Side-chain changes in a nanobody directed at a bacterial beta flower domain

The target is a bacterial protein containing a 4-fold beta flower domain, and the sequence used may represent just one domain of it.

Target sequence: MEISLFNKSGKPVAYIAADGKTIYLWDGRPVAYVSEDKVYDWNGRQLGWFNNGTIFDIYGLRSGFIRSKSPIATEMEPLKPQKHLKPAKGERQSQVLKPVLCYGYSSKNLEDLLEAGGQR

Starting nanobody (VHH): DVQLVESGGGLVQAGGSLRVSCAASGREDGRAVMGWFRQAPGKEREFVAAILWSFDITYYADSVKGRFTISRDSAKNTVYLQMNSLKPEDTAVYYCAAQSRIYSPDAMEEKNVDYWGQGTQVTVSS

Co-folded model of the target and the binder:
């Protein structure tokens, strides 16, 4: 079973796979994974934090939500395309200092945060 | 394989609090979901609480909502169940459970559990 992730506009833009670790964009691209409470891209860069159903950017500001934690009404999920193959994990960068996690919103939408980790 | 070891059970008065712990070792990919079941004498084992390990997303049986809190400590590979406002009907053996996949958004089901602990007794006196 997959768990939908919504951006700060209430749109379903990503999801947690049934392995309980992998984050896909809605189009089926694997963009991130979670280890402990940290969200990493496949190159090993830390994108942010995951706590209590909320994804925070590296500064501790909210970027994404599960449905029950969304601060606004959520849109209905469209059909999911087939998942792409996962790449091999790159070497993780050094951990960053964890900020205070806040109610403020990230400057990035969730989909942009997740895609930026995948860009070269 | 995953090994699960519970601790922290005991005797407590009604209205009191108790925390049970479950230390996990072995394969990390074998514990995508961790949680607690309990079995009272003469009853079927029932779901209590679950946590999606990597995402810190929690679920509770209706009978314990608002009283019990499941949490985890990633550094210690340990799951906790904080039990507050305990009632005599909470008396049971509490079992730690782990599964490698997410099958339900609301609860763990016994049939999907891959690994069990030995159990720890919690007794609530009136």
């Amino acid at each position: 079973m997959e768990i939908s992730l919504f951006n700060k506009s209430g749109k379903p833009v990503a999801y947690i796979a049934a392995d309980g670790k992998t984050i896909y964009l809605w189009d089926g691209r694997p963009v991130a994974y979670v280890s402990e409470d940290k969200v990493y891209d496949w190159n090993g860069r830390q994108l942010g934090w995951f706590n209590n159903g909320t994804i925070f950017d590296i500064y501790g500001l909210r970027s994404g939500f599960i449905r029950s934690k969304s601060p606004i009404a959520t849109e209905m999920e469209p059909l999911k395309p087939q998942k792409h193959l996962k790449p091999a994990k790159g070497e993780r960068q050094s951990q960053v200092l964890k900020p205070v996690l806040c109610y403020g919103y990230s400057s990035k939408n969730l989909e942009d945060l997740l895609e930026a980790g995948g860009q070269r | 394989d995953v090994q699960l070891v519970e601790s922290g059970g005991g005797l407590v008065q009604a209205g009191g609090s108790l925390r049970v712990s479950c230390a996990a070792s072995g394969r990390e990919d074998g514990r995508a979901v961790m949680g607690w079941f309990r079995q009272a004498p003469g009853k079927e084992r029932e779901f209590v609480a679950a946590i999606l390990w990597s995402f810190d997303i929690t679920y509770y049986a209706d009978s314990v909502k608002g009283r019990f809190t499941i949490s985890r400590d990633s550094a210690k590979n340990t799951v906790y169940l904080q039990m507050n406002s305990l009632k005599p009907e909470d008396t049971a053996v509490y079992y730690c459970a782990a599964q490698s996949r997410i099958y339900s958004p609301d609860a763990m089901e016994e049939k999907n559990v891959d690994y069990w602990g030995q159990g720890t007794q919690v007794t609530v006196s009136s």

The site considered combines the target's strand residues Ile3, Ser4, Ile16, Val34 and Phe50 with loop residues Met1, Glu2, Ala18 to Lys21, Glu36, Asn52, Gly53 and Ile66. Numbering is sequential along each chain and follows no antibody scheme. All structures and outcomes are computed, and none has been measured in the laboratory. Each variant alters the current lead, the best binder so far, and is judged against it. The first lead is the starting nanobody, which has no reliably predicted binding mode.

1. Ser54Arg, in CDR2, is flagged as a possible loss of affinity. A small hydroxyl side chain gives way to a long cationic one, but neither form docks convincingly, so contacts cannot explain the decline.

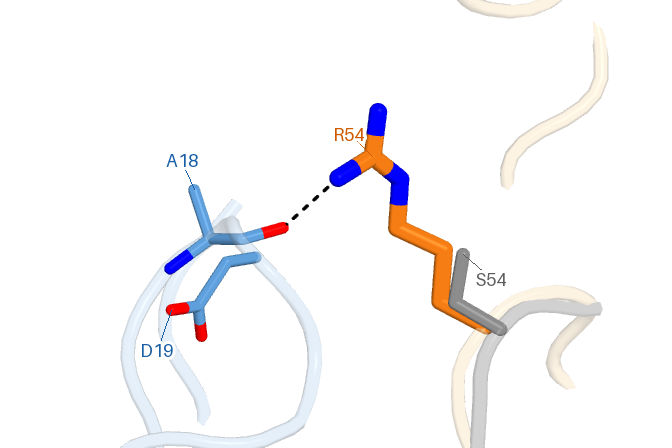
Ser54Arg near target Ala18 and Asp19, with the old binder laid onto the new pose and, as in all close-ups, the old side chain gray, the new orange and target residues blue. Each close-up shows one of several predicted models, with close polar atoms joined by dashes; some don't hold up in repeat predictions, and the text doesn't count them.

2. Glu28Thr, Phe55Leu, Ile102Val and Asp106Glu are together predicted to be detrimental to binding. They span all three CDRs, removing a charge, shrinking two hydrophobic side chains and lengthening an acidic one. The complex remains uncertain, and no single change can be blamed.

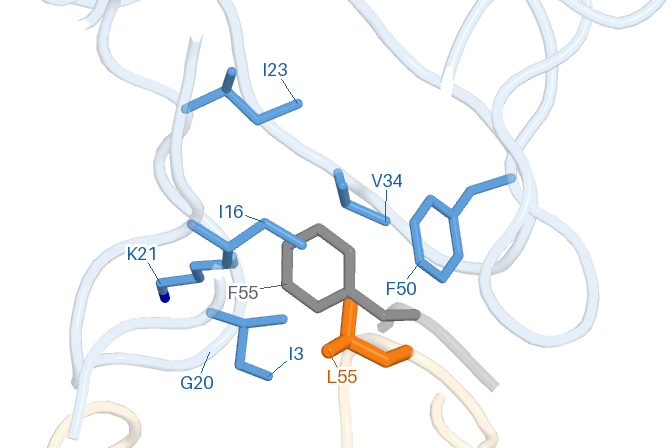
Phe55Leu with target Ile3, Ile16, Val34 and Phe50.

3. For the binder carrying Ser54Arg, Phe55Pro and Asp56Pro, modelled association is disfavored relative to the current lead. Consecutive prolines restrict the backbone and remove two amide hydrogens, which may suit CDR2 poorly, although there is no dependable structure to support this.

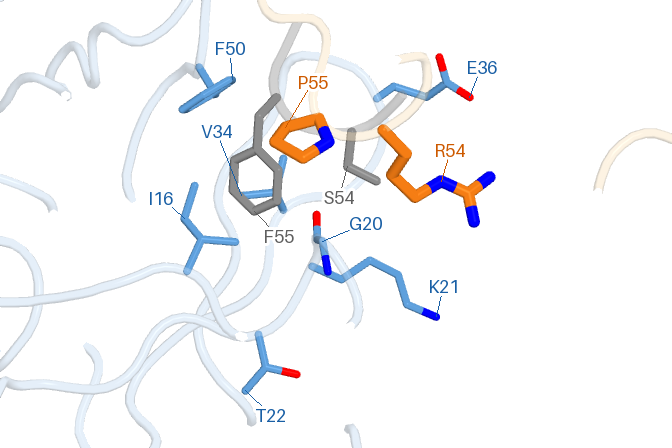
Phe55Pro and Ser54Arg with target Gly20, Lys21, Val34 and Phe50.

4. Under Ser54Lys, the interface is expected to weaken. Again the binder is not placed with confidence. Lysine and arginine have now each failed alone, suggesting that a positive charge here does not help this sequence dock.

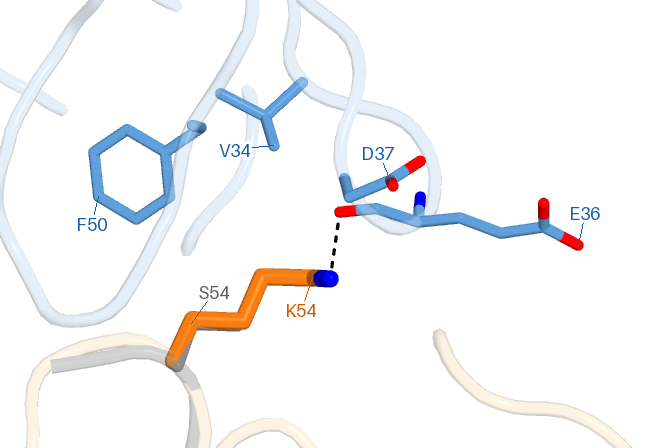
Ser54Lys near target Val34, Glu36, Asp37 and Phe50, with the old binder laid onto the new pose.

5. Swapping in Arg101Leu gives a predicted weaker binder. Replacing a charge with a hydrophobic group in CDR3 leaves the binding mode unresolved, and the cause of the loss is unknown.

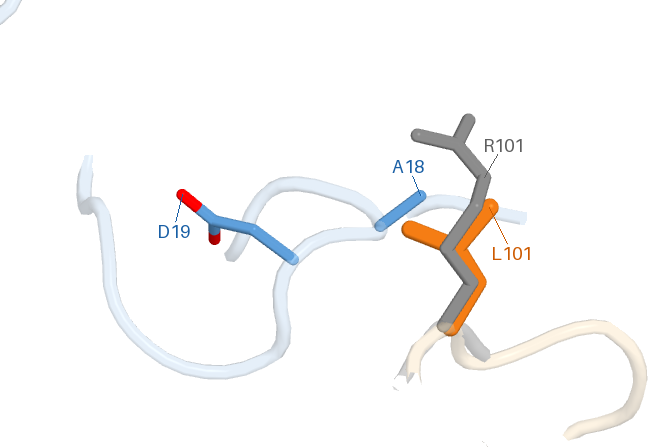
Arg101Leu with target Ala18 and Asp19.

6. Ser54Val, Ile102Leu and Tyr103Phe jointly register as a possible loss of predicted affinity. They remove two hydroxyl groups and move a side-chain branch. The greater hydrophobicity produces no credible complex, so there are no contacts to interpret.

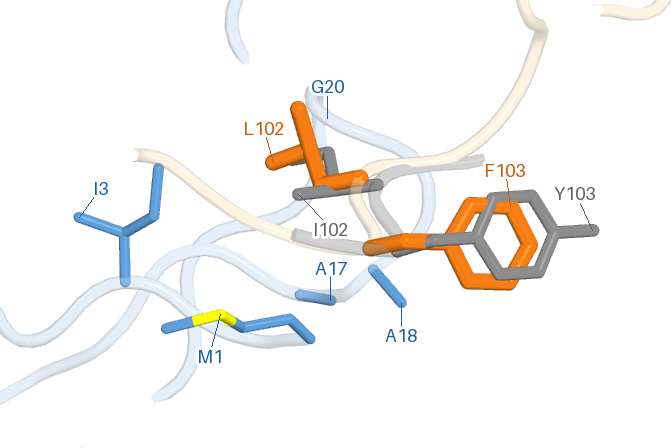
Ile102Leu and Tyr103Phe with target Met1, Ile3, Ala18 and Gly20.

7. Phe55Trp, Ser100Phe, Ile102Thr and Tyr103Asn are, in the model, likely to harm binding. The set adds aromatic bulk at two positions and polarity at two others. Docking is still unreliable, and the starting nanobody remains the current lead.

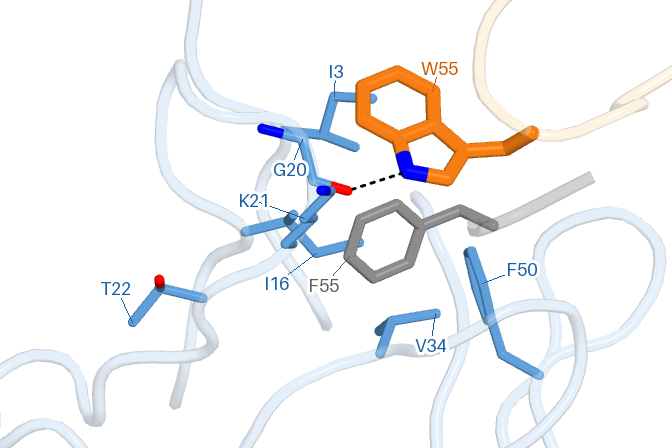
Phe55Trp with target Ile3, Ile16, Val34 and Phe50.

8. With Phe55Met, predicted association is strongly favored, and this variant becomes the current lead. A well-defined complex now appears. Binder Met55 rests against target Ile3, Ile16, Phe50 and Ile66, while its backbone hydrogen-bonds to the backbone of target Asn52 and Gly53. Because the change is made alone, the gain belongs to it. A flexible, unbranched side chain plausibly settles into this hydrophobic patch more readily than a rigid aromatic ring.

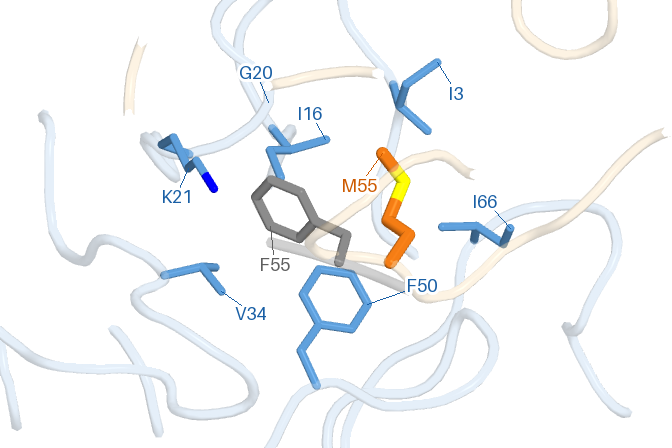
Phe55Met with target Ile3, Ile16, Phe50 and Ile66.

9. Under Ser54Tyr, Met55Leu, Arg101Ser and Ser104Glu, the modelled interface becomes stronger, and all four are carried forward. Binder Ser54 had hydrogen-bonded to the target's Gly20 backbone and touched Val34, whereas Tyr54 lies against Gly20 and Lys21, whose exposed backbone and methylene groups could suit a flat ring. Leu55 keeps target Ile16 and Phe50 and gains Val34, but gives up Ile3, Ile66 and the backbone bonds. Binder Ile57 shifts from target Gly53 and Ile66 to Phe50, and binder Ser74 leaves target Glu36. Positions 101 and 104 only graze target Ala18 and Met1, respectively, before and after. CDR2 appears to have reseated, though no single change can be credited. Leu55 also featured in variant 2, so its value evidently depends on the surrounding sequence.

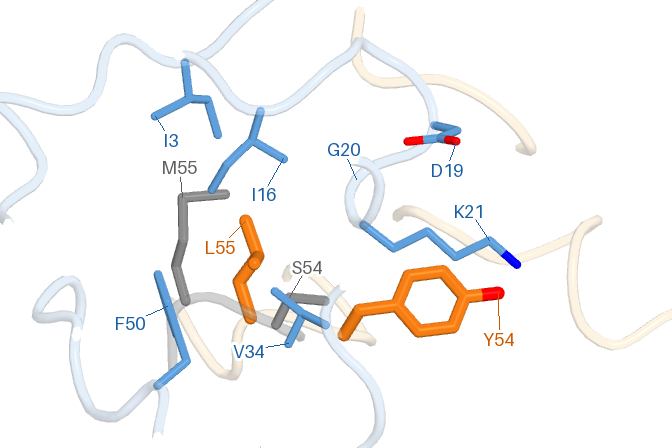
Met55Leu and Ser54Tyr with target Ile16, Gly20, Lys21, Val34 and Phe50.

10. Introducing Leu52Val into CDR2 is expected to leave a weaker binder. Leu52 brushes target Ile3, whereas the shorter valine brushes Gly20. Such marginal contacts explain little, although leucine may help to support the neighboring loop.

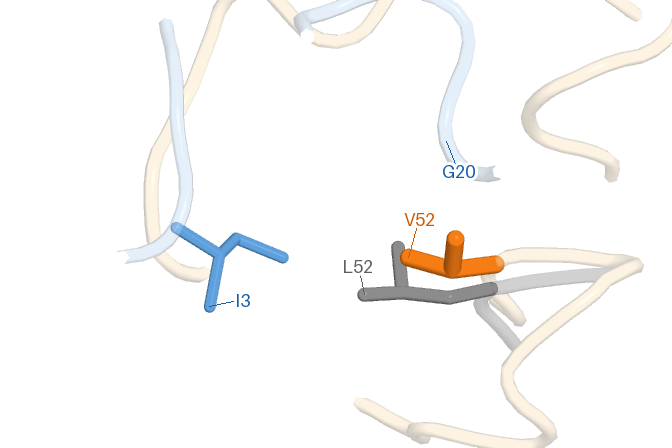
Leu52Val with target Ile3 and Gly20.

11. Ile102Val is flagged for a possible drop in predicted affinity. Both residues form backbone hydrogen bonds with target Met1 and Ala18, but valine loses isoleucine's packing against Ala18 and Gly20. In this arrangement, a side chain one carbon shorter seems unable to reach the target loop.

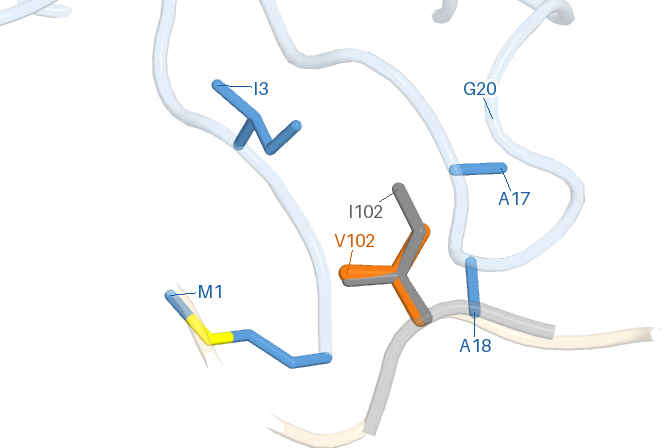
Ile102Val with target Met1, Ile3, Ala18 and Gly20.

12. Ala32Pro, Ile57Leu and Ile102Val together are predicted to benefit binding greatly, and they define the new current lead. In CDR1, Pro32 keeps alanine's contact with target Asp19 and may stiffen the loop. Leu57 retains target Phe50 and adds Asn52 and Ile66, perhaps because its branch lies farther from the backbone. Val102 now packs against target Ile3 as well as Ala18 and Gly20, and keeps the backbone bond to Ala18. The backbone bond to target Met1 passes from binder position 102 to Glu104, while binder Pro105 loses contact with Met1. Since valine alone was unfavorable, the gain presumably needs one or both accompanying changes, whose contributions cannot be separated.

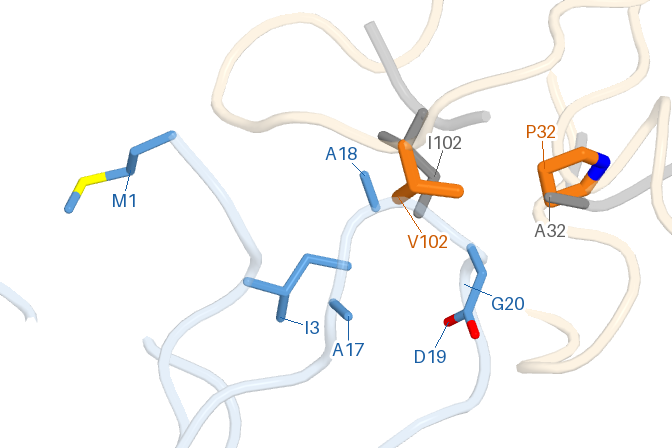
Ile102Val and Ala32Pro with target Ile3, Ala18, Asp19 and Gly20.

13. For the binder carrying Leu55Ala, computed association is strongly disfavored. Leu55 contacts target Ile16, Gly20, Val34 and Phe50, and with alanine the complex can no longer be modelled with confidence. A methyl group is probably too small to cover this patch, which marks position 55 as an anchor.

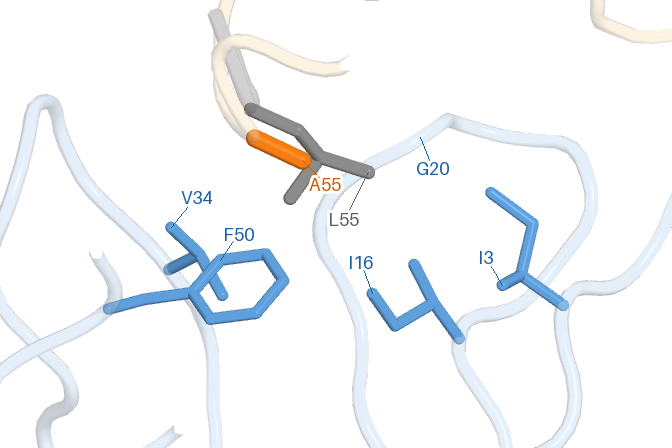
Leu55Ala with target Ile16, Gly20, Val34 and Phe50.

14. Under Glu28Thr, Ala107Arg and Glu109Tyr, the predicted interface becomes much weaker. None of these positions contacts the target consistently, before or after. Nevertheless, binder Val102 loses target Ile3, the backbone bond to target Met1 reverts from Glu104 to Val102, and Pro105 touches Met1 again. The changes remove two negative charges and add a positive one, and may act indirectly through charge or CDR3 shape.

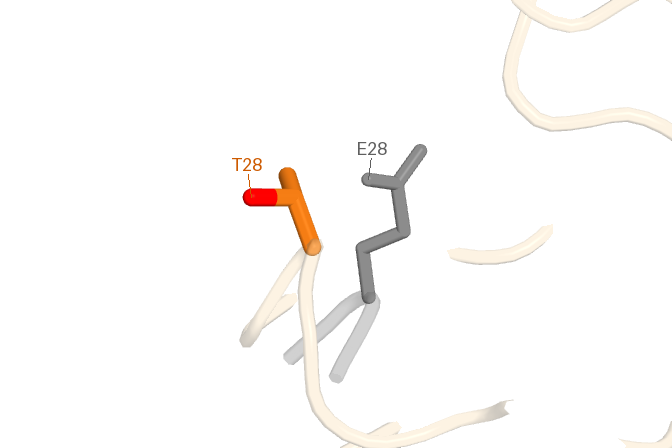
Glu28Thr, with no target residue close enough to be drawn.

15. Swapping in Glu28Thr alone yields a predicted weaker binder. Neither side chain at this CDR1 position holds a lasting contact, and the only difference is that binder Leu55 loses target Gly20, which hardly explains the result. The loss is smaller than in variant 14, implying that the CDR3 changes there add to it.

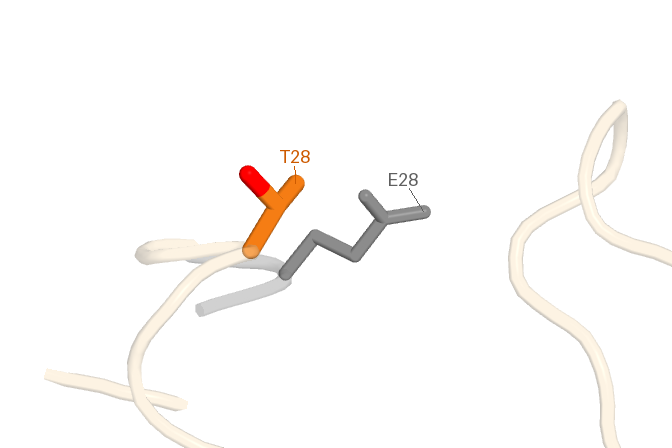
Glu28Thr, with no target residue near enough to show.

16. Gly30Ser, Ala107Arg and Asn112Asp are flagged as a possible loss of modelled affinity. These positions make no stable target contact in either form, yet CDR3 shifts as in variant 14: binder Val102 leaves target Ile3 and takes back the Met1 backbone bond from Glu104, while Pro105 returns to Met1. The shared Ala107Arg is a reasonable suspect, but it is never tested alone.

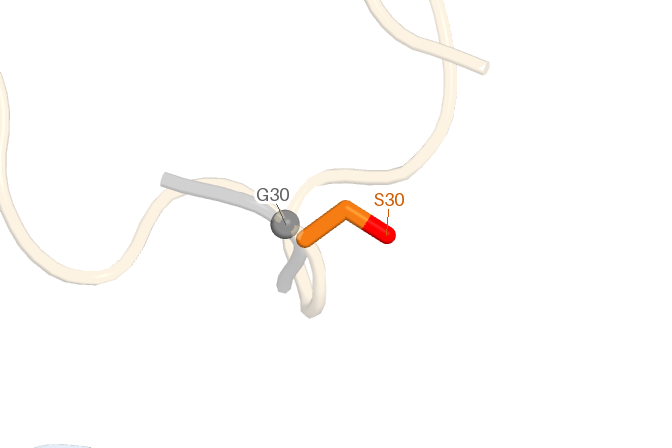
Gly30Ser, with no target residue within drawing range.

The best design overall is variant 12, which has a confidently modelled interface and is predicted to bind far better than the starting nanobody. It carries Ala32Pro, Ser54Tyr, Phe55Leu, Ile57Leu, Arg101Ser, Ile102Val and Ser104Glu.

Final sequence: DVQLVESGGGLVQAGGSLRVSCAASGREDGRPVMGWFRQAPGKEREFVAAILWYLDLTYYADSVKGRFTISRDSAKNTVYLQMNSLKPEDTAVYYCAAQSSVYEPDAMEEKNVDYWGQGTQVTVSS

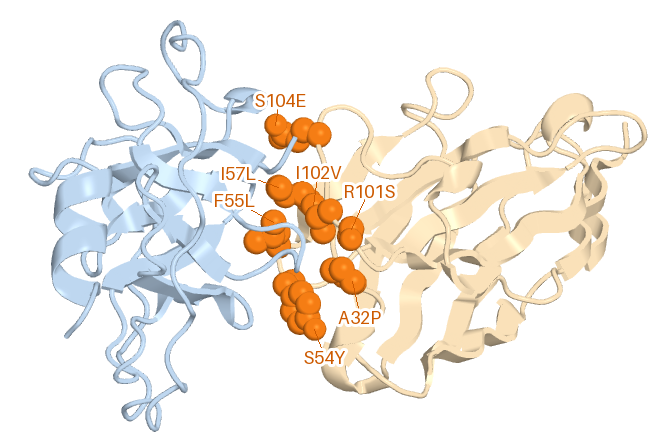
The whole final complex, with the target pale blue, the binder pale orange and side chains that differ from the start as orange spheres.

The predictions favor a binder that covers the target's hydrophobic patch with CDR2 and pairs its CDR3 backbone with target Met1 and Ala18. The clearest preference is at binder position 55, for a medium-sized, non-aromatic hydrophobic residue against target Ile16 and Phe50: methionine or, in a suitable context, leucine. Leu57 extends this packing to target Asn52 and Ile66, Tyr54 covers target Gly20 and Lys21, and Pro32 meets target Asp19, although each was introduced only in combination. In CDR3, position 102 suits a branched aliphatic residue that reaches target Ala18 and Gly20, with valine favored only alongside Pro32 and Leu57. Binder Tyr103 packs against target Met1, Glu2 and Ala18, and Glu104 touches Ile3 while bonding to Met1 through its backbone.

The predictions argue against alanine at binder position 55, and no sequence with phenylalanine, tryptophan or proline there docks convincingly. They also disfavor shortening Leu52, replacing Glu28 with threonine and, in the starting sequence, placing a positive charge at 54. Combinations containing Arg107 are best avoided too, since even changes away from the contact surface can accompany a less favorable fit of CDR3.